Mutating a nanobody against a pomegranate phosphotransfer protein

The target was a histidine-containing phosphotransfer protein from Punica granatum, possibly just one domain of it. Its binding site was mostly helical, with hydrophobic side chains lying among polar and charged ones. All structures and binding effects below came from evaluating computer-generated interfaces, and none was measured.

Target sequence: MKRSSLLQQAAATKQTLFDEGVLDDQFLQLEDIYGDPKSLEELITWSFGESAKNIGTIEQLLERASIDFIEVGKALHKLKGTSASIGAKNVLMKVNEMTEQCKTNTVDGCKASLQGLKNEQNDLKEKLTIYLQMKRQAQPGGAA

Starting nanobody sequence: EVQLVESGGGLVQAGGSLRLSCVASGIDNGLDYAAWYRQPPGNERDWVATIIYDSTLYADSVKGRFTVSRDNAKNTLYLQMNSLEPEDTATYYCWDFLNRIWGQGTLVTVSS

Residues are numbered sequentially along each chain, without an antibody numbering scheme. At the start, the binder's CDR1 met target H77 and G81, its CDR2 lay against target L43, W46, E50 and K78, and its CDR3 reached target D24, Q26, Q29 and S85. Framework residues covered target I33. Every mutation was in the binder, and each design was compared with the best so far, called the working design.

The first design combined T56→F and L57→K in CDR2 with W95→T in CDR3, and predicted affinity increased. K57 stayed against target W46, a ring that suits lysine's long carbon chain, but left target L43, which binder T50 picked up. Position 56 only grazed W46 before and after, and T95 gave up the tryptophan's contact with target Q29. No single mutation could be credited. This became the working design.

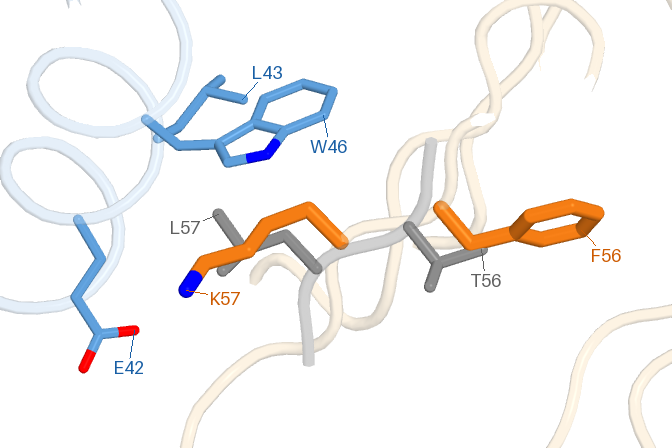
L57→K and T56→F near target E42, L43 and W46, with old side chains gray, new ones orange and target residues blue. Throughout, dashed lines are the polar contacts of just the one model drawn; the discussion ignores those that don't recur across predictions.

Y53→A with D54→M, both in CDR2, was predicted to be severely damaging. Y53 had rested on target H77, and D54 had formed a salt bridge with target K78. Losing a ring and a charge together may have been too costly, but the variant could not be placed reliably, so its contacts were unknown. Neither mutation was kept.

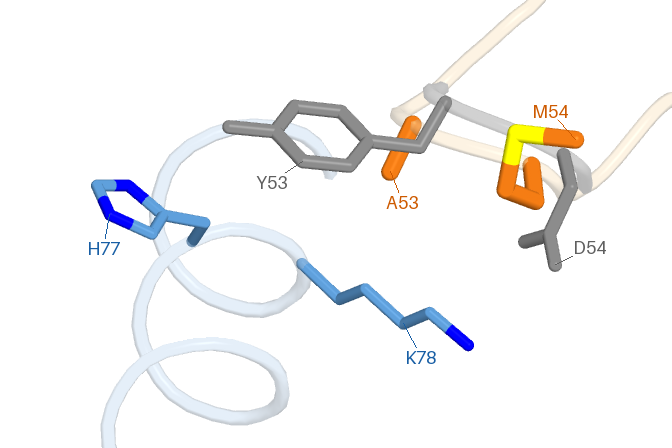
Y53→A and D54→M, overlaid on the earlier design's pose, with target H77 and K78.

With I52→L, F56→V and T95→W, the design ranked higher. The restored tryptophan lay against target Q29 and hydrogen-bonded to target Q26, which threonine had not reached, plausibly explaining some of the gain. L52 kept target W46 and T82 but released G81, while V56 remained peripheral. Binder W47 and S55 gained hydrogen bonds to target Y34 and W46, respectively. All three mutations entered the working design.

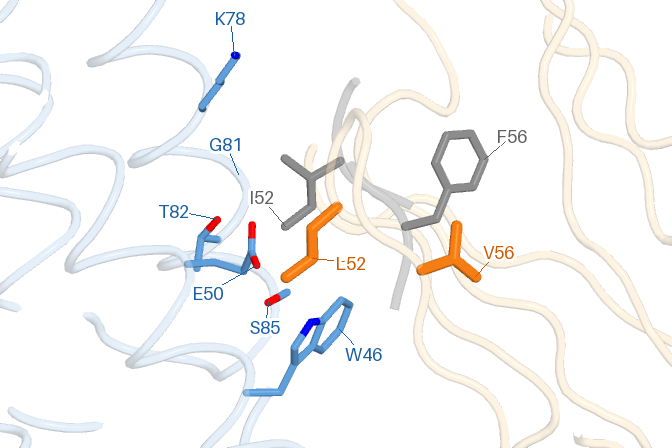
I52→L and F56→V with target W46, G81 and T82.

Next came Y33→I in CDR1, with Y53→F and L98→F, and predicted affinity decreased sharply. Y33 had covered target K78 and G81 and hydrogen-bonded to the backbone of target H77. Isoleucine, with no hydroxyl, touched only target G81 and S85. F53 broadened its contacts, but CDR3's F98 lost the leucine's hold on target K80, and binder W95 left both glutamines. The design was dropped.

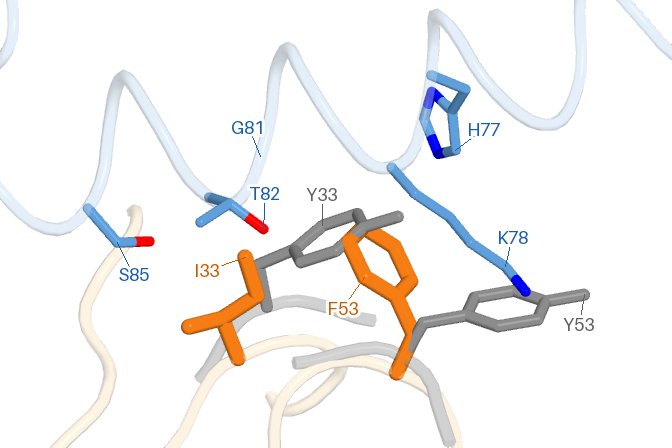
Y33→I and Y53→F near target H77, K78, G81 and S85.

A design carrying Y33→V, L52→I and V56→I ranked lower and was set aside. V33 reached only target G81, although binder Y53 took over the hydrogen bond to the target H77 backbone, perhaps cushioning the loss. Positions 52 and 56 kept their partners, while binder S55 lost its bond to target W46.

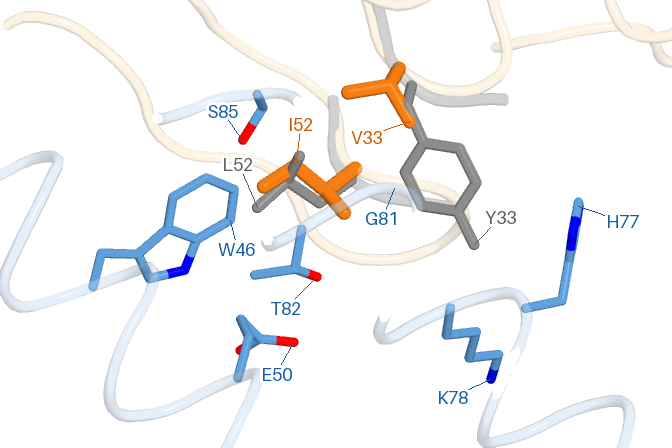
L52→I and Y33→V with target W46, H77, G81 and T82.

Y53→G and N99→Q together were predicted to stabilize the complex. Glycine gave up the tyrosine's packing on target K78, and CDR3 position 99 had no lasting contact in either form, so direct contacts did not explain the gain. The binder may have settled differently, since its W95 and R100 now lay against target Q26, and R100 hydrogen-bonded to the backbone of target A84. This became the working design.

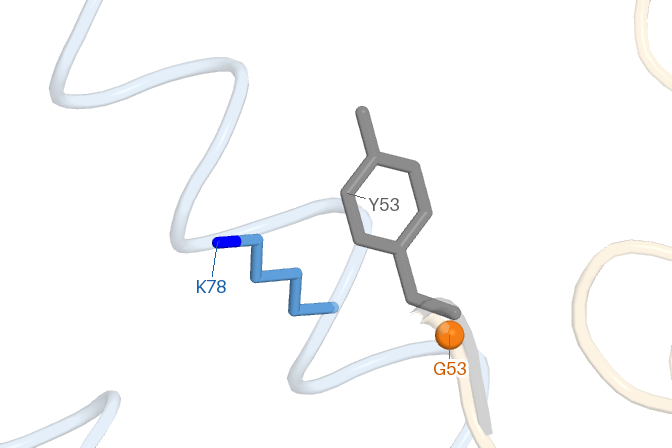
Y53→G beside target K78.

Pairing S55→D in CDR2 with L98→N was predicted to be very harmful. Serine had hydrogen-bonded to target W46, whereas aspartate lost that bond and put a negative charge near target E50, probably causing repulsion. The polar N98 merely brushed target K80, where leucine had packed. Both were discarded.

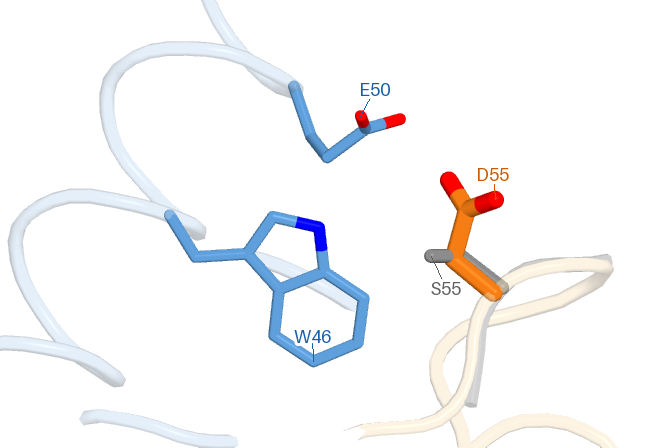
S55→D with target W46 and E50.

Predicted affinity decreased greatly with L52→I, F97→W and L98→E. I52 kept target W46 but lost S47 and T82. In CDR3, W97 added target L30 to the phenylalanine's partners, Q26 and S85, yet binder W95 lost its bond to Q26. E98 formed no salt bridge with target K80 and hardly reached it, suggesting that nonpolar packing suited this spot better than an opposite charge. The working design stood.

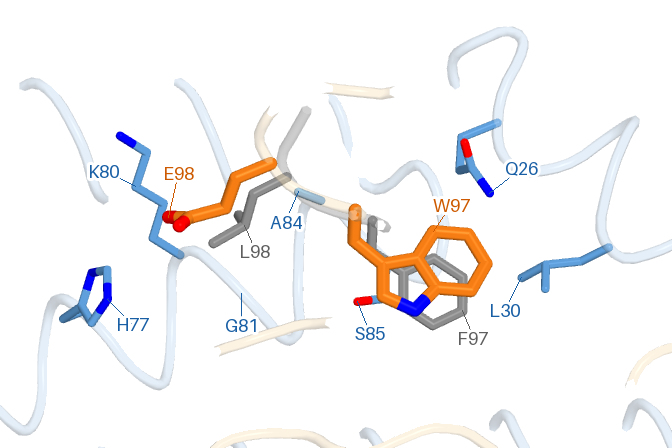
F97→W and L98→E near target Q26, L30, K80 and S85.

The combination of D32→M, Y33→F and L52→Y ranked far lower and was not kept. In CDR1, methionine could not replace the aspartate's hydrogen bond to target H77, although F33 still covered target K78 and G81. The bulkier Y52 traded target S47 and T82 for S85. Binder S55 and W95 lost their hydrogen bonds, hinting at a wider shift.

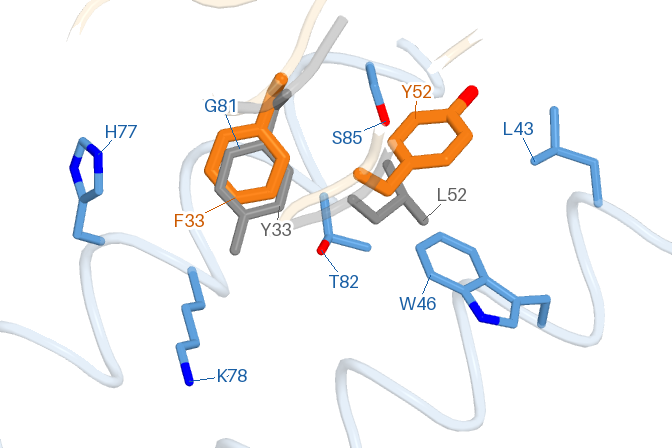
L52→Y and Y33→F with target W46, K78, G81, T82 and S85.

D32→E, L52→F and L98→I were predicted to destabilize the complex strongly. E32 preserved the bond to target H77, and F52 added target L43 and S85 to the leucine's partners. However, I98 moved from target K80 to G81, and the bonds from binder S55 to target W46 and binder W95 to target Q26 disappeared. The larger ring may have displaced its neighbours. The design was dropped.

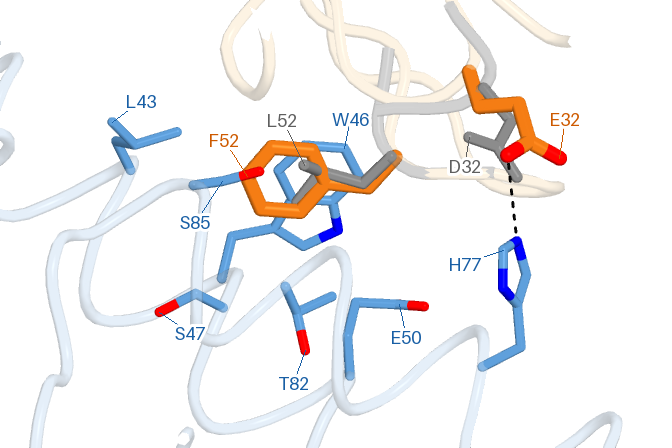
L52→F and D32→E near target L43, W46, H77 and S85.

When V56→T, K57→R and F97→L were introduced, predicted affinity decreased. T56 made no lasting contact, R57 lay on target L43 instead of W46, and the smaller L97 retained target Q26 but lost S85. The framework also shifted, with binder Y37 leaving target I33 and binder W47 losing its bond to target Y34. None of these mutations was retained.

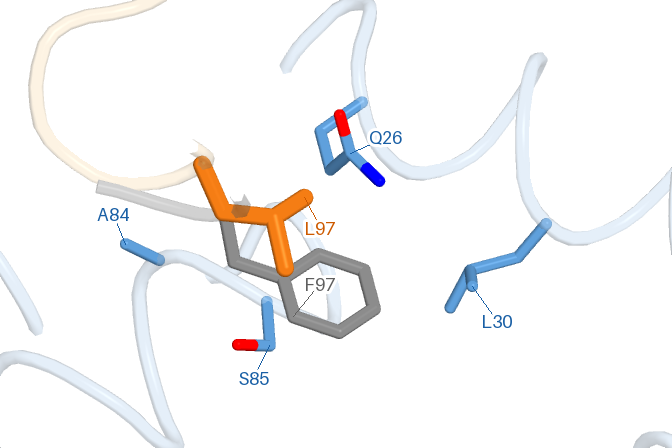
F97→L with target Q26, L30 and S85.

Y33→E, L52→F and L98→V together were predicted to be highly damaging. Glutamate left target K78 and G81 for S85, forming no salt bridge with the lysine. F52 gained target L43 and S85 but lost S47 and T82, and binder S55 came off target W46. V98, branched near the backbone like isoleucine, touched target G81 rather than K80. The working design was unchanged.

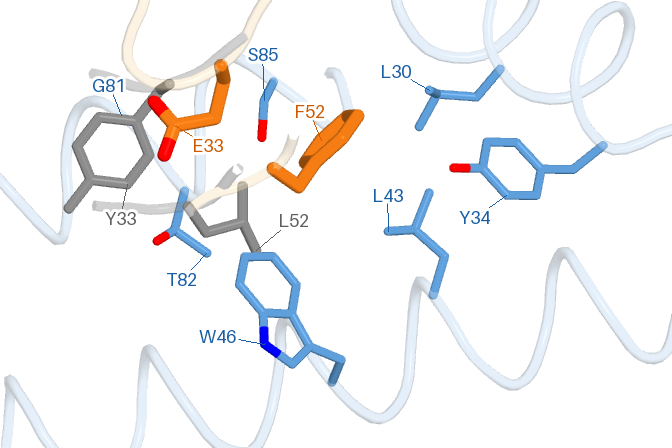
L52→F and Y33→E near target L43, W46, G81 and S85.

A design with Y33→T, S55→H and W95→T ranked much lower and was discarded. T33 kept only target G81, H55 exchanged target W46 for E50, and T95 lost all contact with target Q26 and Q29. A regained salt bridge from binder D54 to target K78 did not compensate. T95 had appeared in an earlier improvement, but other mutations there may have masked its cost.

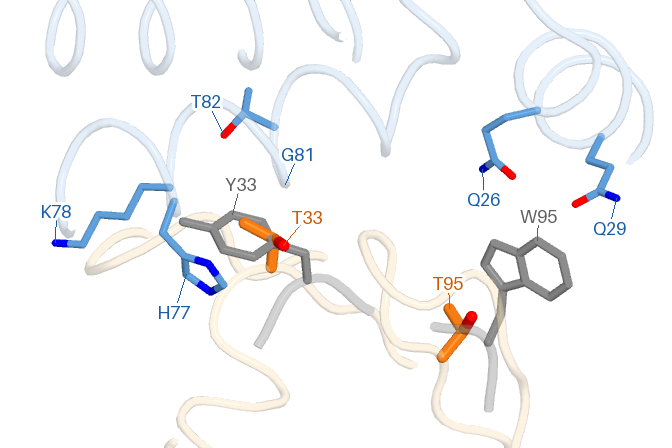
Y33→T and W95→T with target Q26, Q29, K78 and G81.

Y33→F, G53→D and K57→R were predicted to be tolerated, ranking about level with the working design. F33 preserved packing on target K78 and G81, suggesting that the ring mattered more than the hydroxyl, and R57 stayed on target W46. D53 added a salt bridge to target K78, perhaps offset by binder D54 now lying near the like-charged target E50. The mutations were not adopted.

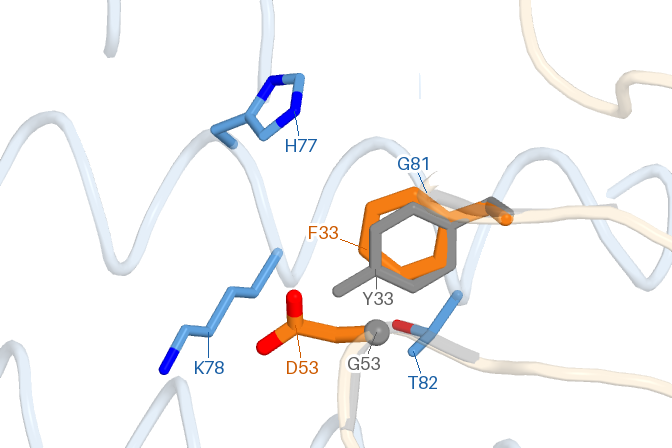
Y33→F and G53→D near target H77, K78 and G81.

With N29→D in CDR1, K57→R and F97→L, predicted affinity decreased steeply. Position 29 went from no lasting contact to grazing target H77. R57 again moved to target L43, L97 again lost target S85, and the same framework contacts broke. Since R57 had been tolerated alongside F97, leucine at 97 was the likelier cause, though the contacts did not explain why this drop exceeded the earlier one. The working design stayed.

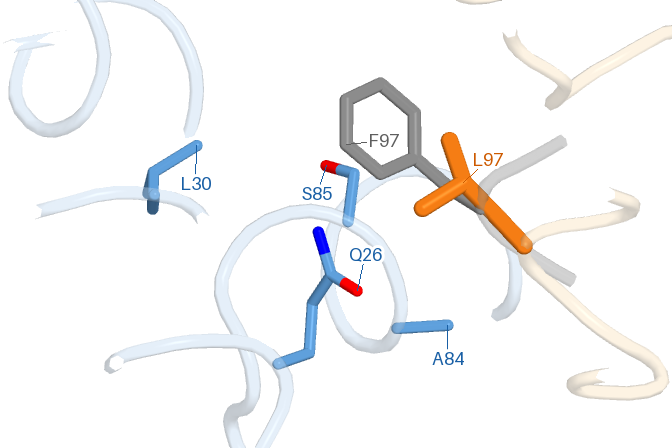
F97→L beside target Q26, A84 and S85.

The best design overall was therefore the one that introduced G53 and Q99. It differed from the start by I52→L, Y53→G, T56→V, L57→K and N99→Q, ranked far higher, and had a confidently predicted interface.

Final nanobody sequence: EVQLVESGGGLVQAGGSLRLSCVASGIDNGLDYAAWYRQPPGNERDWVATILGDSVKYADSVKGRFTVSRDNAKNTLYLQMNSLEPEDTATYYCWDFLQRIWGQGTLVTVSS

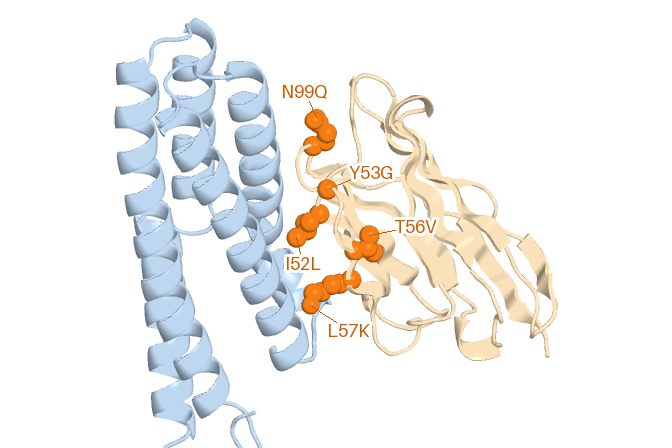
The whole final complex, with the target pale blue, the binder pale orange and side chains that differ from the start as orange spheres.

Because mutations came in groups, the preferences at individual positions remained inferences. The predictions favored an aromatic ring at binder position 33, over target K78 and G81, beside a hydrogen-bonding D32 for target H77. Around target W46 they favored leucine at 52, a small hydrogen-bonding serine at 55 and a long basic side chain at 57, with glycine acceptable at 53.

In CDR3, they favored tryptophan at 95 for target Q26 and Q29, phenylalanine at 97 for target Q26 and S85, and leucine at 98 for target K80. Binder R100, paired with target D24, and the framework aromatics Y37, W47 and W102, on target I33 and Y34, also carried the interface but were never varied.

The predictions argued against nonaromatic residues at 33, bulky rings at 52, leucine at 97, any of the tested replacements for L98, and negative charge near target E50. Overall, they favored side chains that fitted while leaving their neighbours' packing and hydrogen bonds in place.